The target is a B3/B4 tRNA-binding domain-containing protein from Bacteroidales: MILPIISPEISSIVNNYRVGIIEAIASNQATSSQLLEEIRSCSSWLQENFTTDFIKERSSIAATRAAYKAAGKDPSRYRPSCEQLARRVLQGKELYSISMLVDLGNLISLQSGYSVAVLDAAHIKGNTITFSIGREGEDYEGIGRGPLNIAHLPVWRDEIGSFATPTSDSVRTQCEPTTEKILIIINGFDGDVKHLTETMVYTEKLLLRFCEAEEIHSAIYP

The starting binder is a nanobody, numbered here, like the target, sequentially along its chain: QVQLQESGGGLVQPGGSLRLSCAASGFRLILYSMSWVRQAPGEGREWVSSINPLFDRTYYADSVKGRFTIARDNVKNTLYLLMDSLKSDDTAVYYCARNKSSESRDYDSWGQGTQVTVSS

Here is the predicted structure of the unmutated complex.
């Protein structure tokens, strides 16, 4: 069981940060039509309840943006993934289908408003991961975007370095067709334990329905 | 093979109660949105109630709010509709259906239906 540690640096920029951690054995396949239908339904729901002008006021997104500002990182230039996905949907654009695990993470993020990482746990080194703040000059290779400046950005690190941010996950822990052991990180910047718990339960149900998940272990920290 | 089988219908007087059951096989009920849909004689199908996997949130048509309760038993893999304060307008064939998605009123599986008749 991976143990998350929330650095005091995080406590200084956000009150009551909560993280949902889910580990499982899962199957990664091409996204089924049934999961695509779930994403389409969620996208329609989002379009009915939000606009591009209002989306940054969604509680979960507003809290994430506030934490970035408190850390000294511009959330408009380094947009959290939860906001990136929502804006794409609200502009009438389709989300690209990548794979079952990636698309499931996008569904959870659209539904909850949290930034969600779905990671290949085999590439995480050690049993402890730490949520803290990125440093000047710290190397980070973002999925599909090349080097990302993570100075002042909230970041997850394992024993060998940074691997995930609420803006973009790293290539190092990217899910692959052969991925079996997964780690899901749900970043609850708003401190809403009830909403985070609901999101965790929903995530487990999606993993069971779509990914043939086994040995699911989950907890909220702290 | 997905199968849905309703039971528990019957004849009841106005103000009475019934509990409908829908036994499911071939899938786990807890993982899907499920609905009750009814069809009165000579009319189209009318959505009645749904339960979805997100904390088993429940939804009701305005015509049945406060009178009907949808529930599921995960051990028995059975969906229920508890109907109280029945009216003649509730006379219909009641179908158990599996939603295509959590937010959709489209269905990919149906039961055979069970008749509910409310008559004085």
């Amino acid at each position: 069981m991976i143990l998350p540690i929330i650095s005091p640096e995080i406590s200084s920029i956000v009150n009551n940060y909560r993280v949902g951690i889910i580990e499982a054995i899962a199957s990664n396949q091409a996204t089924s039509s049934q999961l695509l239908e779930e994403i389409r339904s969620c996208s329609s729901w989002l379009q009915e309840n939000f606009t591009t002008d209002f989306i940054k006021e969604r509680s979960s997104i507003a809290a994430t943006r506030a934490a970035y500002k408190a850390a000294g990182k511009d959330p408009s230039r380094y947009r959290p993934s939860c906001e990136q996905l929502a804006r794409r949907v609200l502009q009438g654009k389709e989300l690209y289908s990548i794979s079952m695990l990636v698309d499931l993470g996008n569904l959870i993020s659209l539904q909850s408003g949290y930034s969600v990482a779905v990671l290949d746990a085999a590439h995480i080194k050690g049993n402890t991961i730490t949520f803290s703040i990125g440093r000047e000059g710290e190397d980070y290779e973002g999925i599909g975007r090349g080097p990302l400046n993570i100075a002042h950005l909230p970041v997850w690190r394992d024993e060998i370095g940074s691997f995930a941010t609420p803006t973009s996950d790293s290539v190092r822990t990217q899910c692959e067709p052969t991925t079996e052991k997964i780690l899901i990180i749900i970043n609850g910047f708003d401190g809403d334990v009830k909403h985070l718990t609901e999101t965790m339960v929903y995530t487990e149900k999606l993993l069971l329905r779509f990914c043939e998940a086994e040995e699911i272990h989950s907890a909220i920290y702290p | 093979q997905v199968q849905l089988q309703e039971s528990g219908g019957g004849l009841v007087q106005p103000g009475g109660s019934l509990r409908l059951s829908c036994a499911a096989s071939g899938f786990r009920l807890i993982l899907y949105s499920m609905s009750w849909v009814r069809q009165a004689p000579g009319e189209g199908r009318e959505w009645v109630s749904s339960i979805n996997p997100l904390f088993d949130r429940t939804y009701y048509a305005d015509s049945v709010k406060g009178r009907f309760t949808i529930a599921r038993d995960n051990v028995k893999n059975t969906l229920y509709l508890l109907m109280d304060s029945l009216k003649s307008d509730d006379t219909a064939v009641y179908y158990c259906a599996r939603n295509k998605s959590s937010e959709s009123r489209d269905y990919d599986s149906w039961g055979q239906g069970t008749q509910v008749t409310v008559s004085s």

The site is largely helical. The binder's CDR1 loop rests on target Lys205, Leu208 and Arg209, CDR2 meets Glu198, Tyr202 and Lys205, and CDR3 lies against Glu37, Glu38 and Ser41. All structures and binding outcomes are computational estimates, not measurements.

Carrying Leu31Ile, the binder is predicted to hold the target more weakly than the starting design does. Leu31 in CDR1 lies against target Lys205, Leu208 and Arg209, whereas the variant has no reliable pose. Isoleucine branches closer to the backbone and may fit this patch less well.

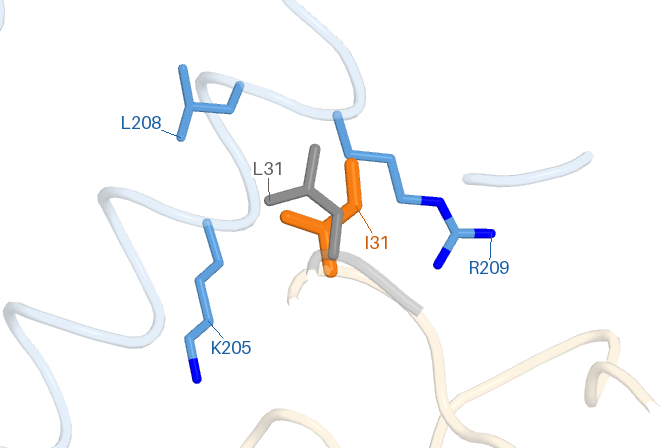
Leu31Ile, with the old side chain in gray, the new one in orange, and target Lys205, Leu208 and Arg209 in blue. Here and below, any dashes link polar atoms that lie close in one sampled model; the text goes by what most predictions agree on, which may be fewer bonds.

For the Arg57Glu variant, the modelled interface binds worse. Arg57 in CDR2 forms a salt bridge with target Glu198, so reversing its charge probably turns attraction into repulsion. The variant cannot be placed with confidence, and the starting design remains the current lead.

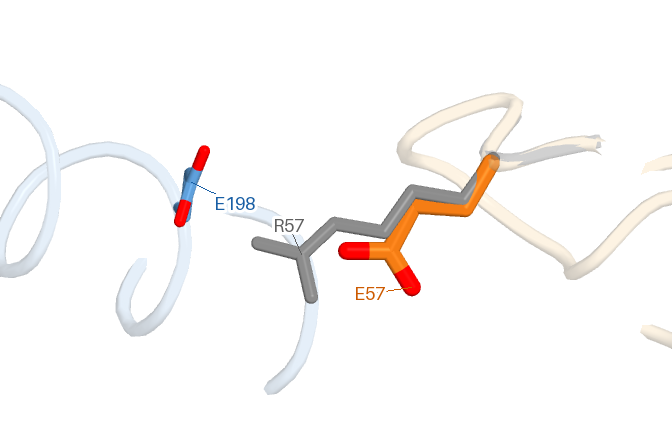
Arg57Glu, laid onto the earlier pose, beside target Glu198.

With Leu54Val, predicted affinity improves greatly, and this variant becomes the current lead. Leu54 in CDR2 touches target Tyr202; valine keeps that contact and adds Gln111. Binder Phe55 also gains target His195 and Tyr202, while binder Arg57 reaches target Trp45. The shorter side chain may let the whole loop settle closer.

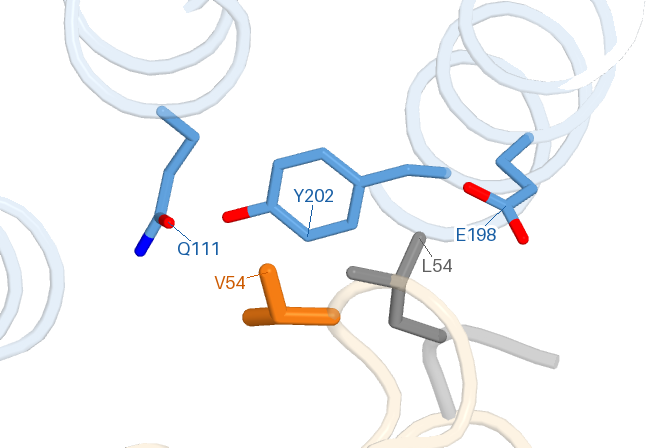
Leu54Val with target Gln111, Glu198 and Tyr202.

Carrying Arg57Leu, the binder is expected to bind far more weakly than the current lead. Arg57 now lies against target Trp45 and hydrogen-bonds to Gln111. Leucine lacks the reach and the polar tip for this arrangement, which may explain why no convincing pose emerges.

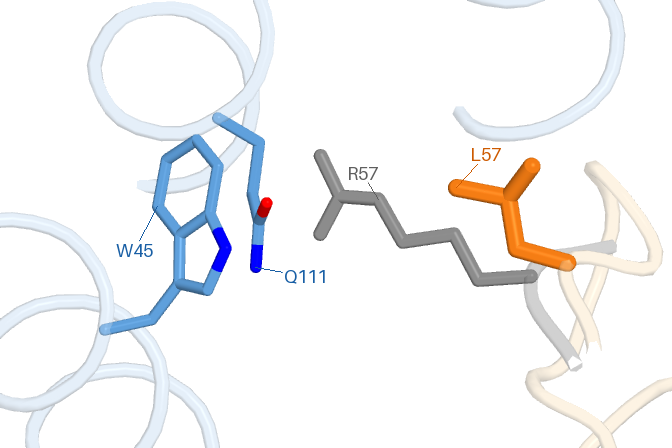
Arg57Leu, superimposed on the earlier pose, with target Trp45 and Gln111.

For the Ser101His variant, computed binding is much worse. Ser101 in CDR3 sits against target Glu37 and Glu38, where an imidazole ring is plausibly too bulky. The variant's own placement is uncertain.

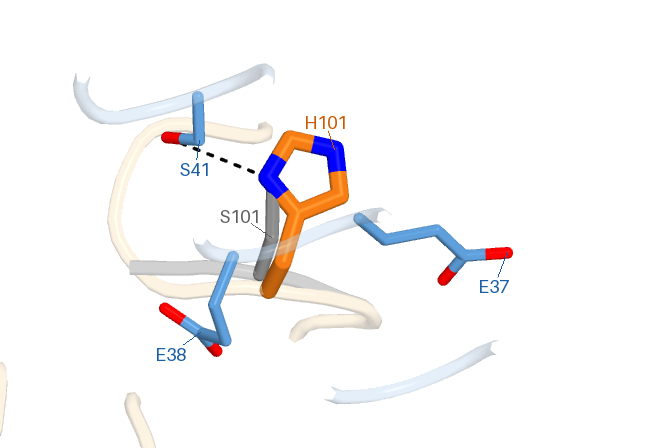
Ser101His with target Glu37, Glu38 and Ser41.

With Asp56Arg, predicted affinity falls sharply. Asp56 in CDR2 makes a salt bridge with target Lys205, and arginine would bring two positive charges together. Repulsion is a likely cause, although there is no dependable pose to show it.

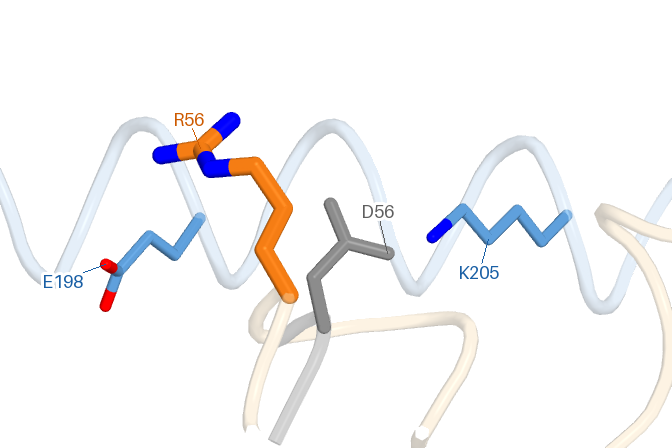
Asp56Arg, laid onto the earlier pose, with target Glu198 and Lys205.

Carrying Arg28Val, the binder roughly matches the current lead in predicted strength. Arg28 in CDR1 only grazes target Leu208, and valine makes no lasting contact. Binder Ile30 loses its packing against target Lys205, apparently at little cost. The mutation is not kept.

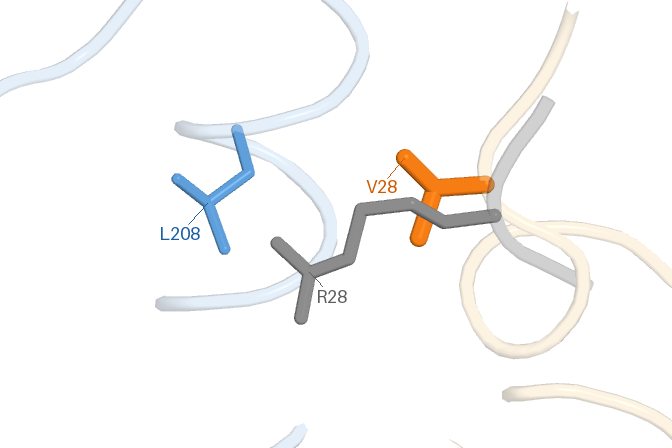
Arg28Val near target Leu208.

For the Ser102Arg variant, the modelled interface binds far worse. Ser102 in CDR3 hydrogen-bonds to target Glu38 through both backbone and side chain. Arginine keeps the backbone bond, lies along target Glu38, Ser41 and Cys42, and hydrogen-bonds to Gln111. However, binder Arg57 loses target Trp45 and Gln111, and binder Phe55 loses target Tyr202. The new contacts seem to come at CDR2's expense.

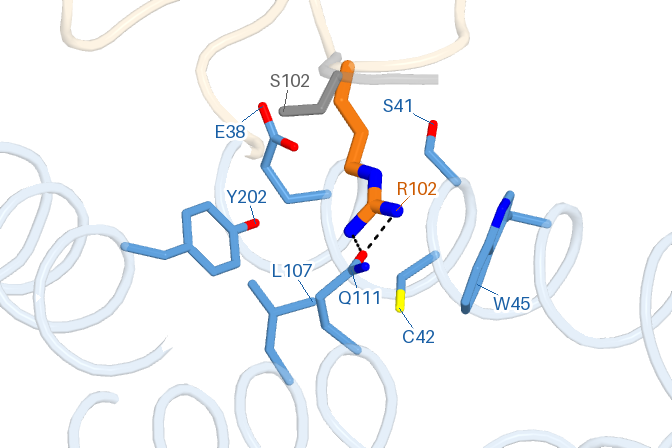
Ser102Arg among target Glu38, Ser41, Cys42, Trp45, Gln111 and Tyr202.

With Glu103Gln, computed affinity is greatly diminished. Glu103 in CDR3 touches target Ser41 and Trp45, with a backbone hydrogen bond to Ser41. Glutamine loses that bond and trades Trp45 for Cys42, while binder Phe55 and Arg57 suffer the same losses as in the preceding variant. Removing the charge may thus unsettle the neighboring loop.

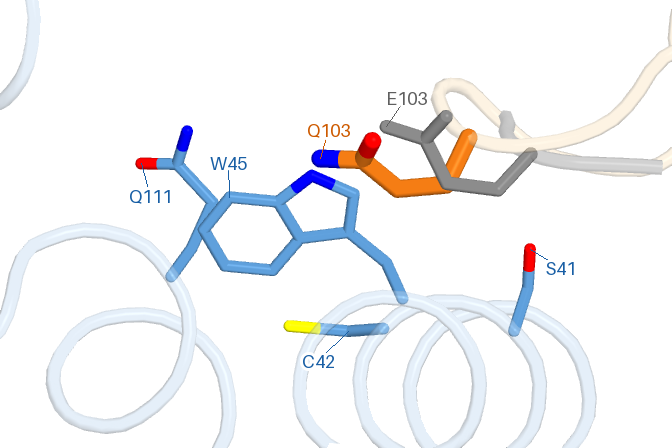
Glu103Gln with target Ser41, Cys42, Trp45 and Gln111.

Carrying Ser101Ala, the binder forms a stronger predicted interaction, and Leu54Val + Ser101Ala becomes the current lead. Alanine rests on target Glu37 and Glu38 just as serine does, so the contacts do not explain the gain. Taken with the histidine result, it suggests a tight space where a hydroxyl is unnecessary.

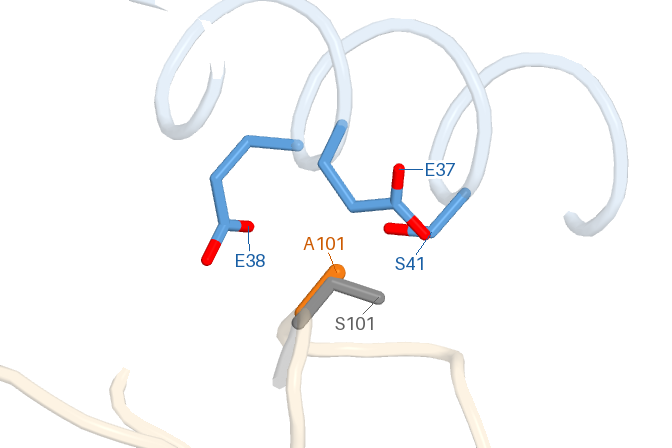
Ser101Ala with target Glu37, Glu38 and Ser41.

For the Lys100Asn variant, modelled binding is essentially unchanged, and the current lead stands. Either residue at this CDR3 position merely brushes target Glu37, Glu38 and Arg209. The lysine's charge appears to add little despite the nearby glutamates.

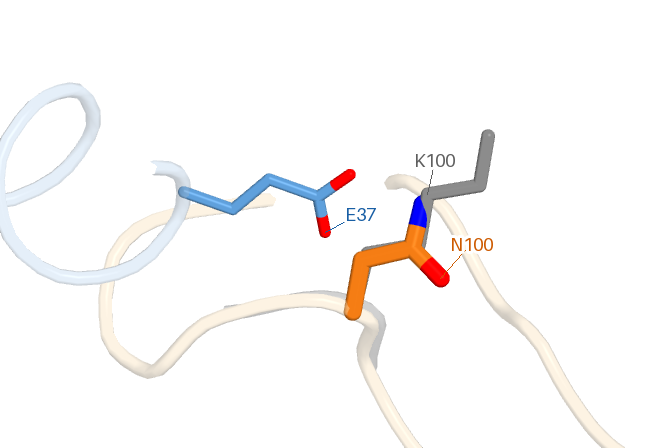
Lys100Asn near target Glu37.

With Phe55Ser, predicted affinity drops steeply. Phe55 in CDR2 spreads across target Ser112, His195, Glu198, Thr199 and Tyr202. Serine is presumably too small and polar to replace the ring's packing, and the variant finds no well-defined pose.

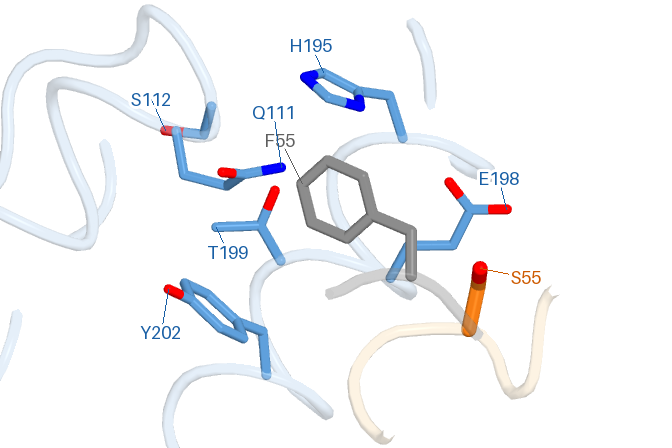
Phe55Ser with target Gln111, Ser112, His195, Glu198, Thr199 and Tyr202.

Carrying Ser102Tyr, the binder is predicted to bind more strongly, and the mutation joins the current lead. Tyrosine gives up serine's side-chain hydrogen bond to target Glu38 but keeps the backbone bond, and it nestles against Glu38, Tyr202, Lys205 and Leu206. The ring probably helps by bridging the helical segments of the site.

The pose also shifts. Binder Tyr32 gains a hydrogen bond to target Gln34, and binder Val54 exchanges target Gln111 for Val201. At target Lys205, binder Ile30 trades packing for a backbone hydrogen bond, while binder Pro53 loses its own backbone bond.

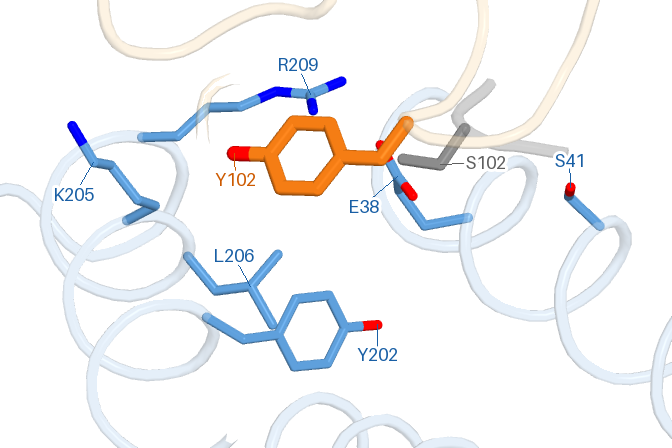
Ser102Tyr with target Glu38, Ser41, Tyr202, Lys205, Leu206 and Arg209.

For the Tyr102Gln variant, computed binding is far worse. Glutamine retains the backbone bond to target Glu38, but its packing shrinks to Tyr202 alone. Binder Pro53 regains its bond to target Lys205, and binder Tyr32 loses its bond to target Gln34. A flexible polar chain seems a poor substitute for the broad ring.

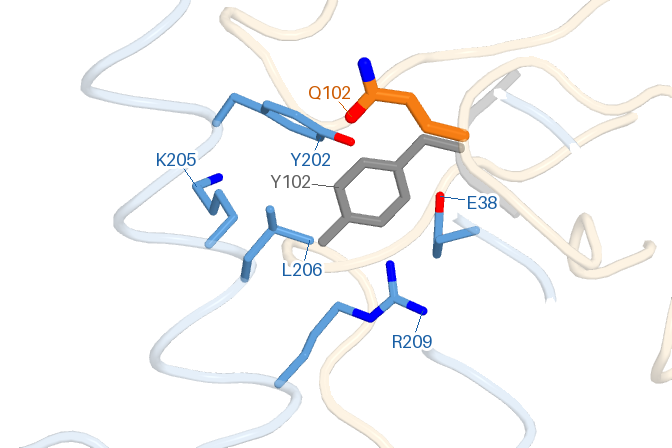
Tyr102Gln with target Glu38, Tyr202, Lys205, Leu206 and Arg209.

With Glu103Tyr, predicted affinity stays about the same, and the mutation is not adopted. In the shifted pose Glu103 scarcely reaches target Ser41, which may be why it can now be replaced. Tyrosine adds contact with target Gln111, while binder Ile30 loses its backbone bond to target Lys205.

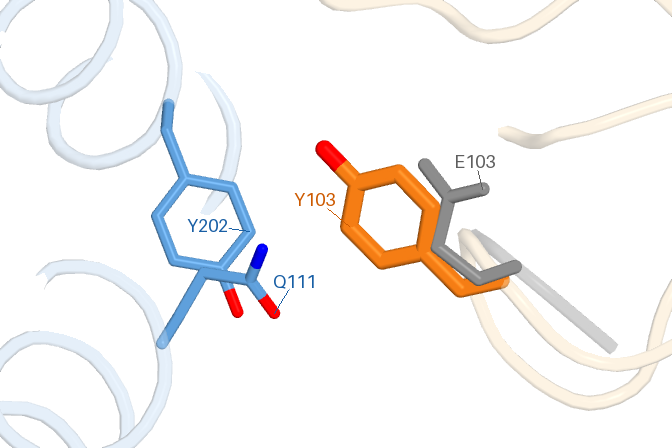
Glu103Tyr with target Gln111 and Tyr202.

The best design overall is Leu54Val + Ser101Ala + Ser102Tyr, which has a confidently modelled interface and is predicted to bind far better than the start: QVQLQESGGGLVQPGGSLRLSCAASGFRLILYSMSWVRQAPGEGREWVSSINPVFDRTYYADSVKGRFTIARDNVKNTLYLLMDSLKSDDTAVYYCARNKAYESRDYDSWGQGTQVTVSS

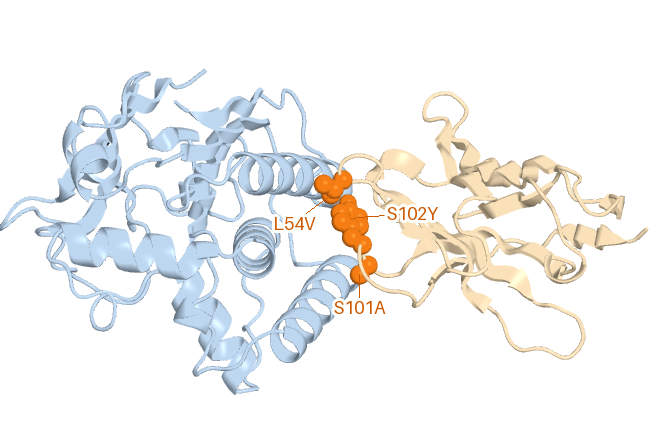
The final complex, with the target in pale blue, the binder in pale orange, and the side chains of Leu54Val + Ser101Ala + Ser102Tyr as orange spheres.

Against this target, the predictions favor closely fitted packing from all three binder loops. In CDR1, Leu31 covers target Lys205, Leu208 and Arg209, supported by hydrogen bonds from binder Ile30 and Tyr32. CDR2 does best with a compact valine at 54 against target Val201 and Tyr202, an aromatic ring at 55, and arginine at 57 paired with target Glu198. CDR3 does best with a small alanine at 101 and a tyrosine at 102 spanning target Glu38, Tyr202, Lys205 and Leu206.

The predictions disfavor isoleucine at binder position 31, serine at 55, charge reversal at 56 or 57, leucine at 57, bulk at 101, and long polar chains at 102. Peripheral positions 28 and 100 appear tolerant, whereas Glu103 is best left alone in poses where it engages the target.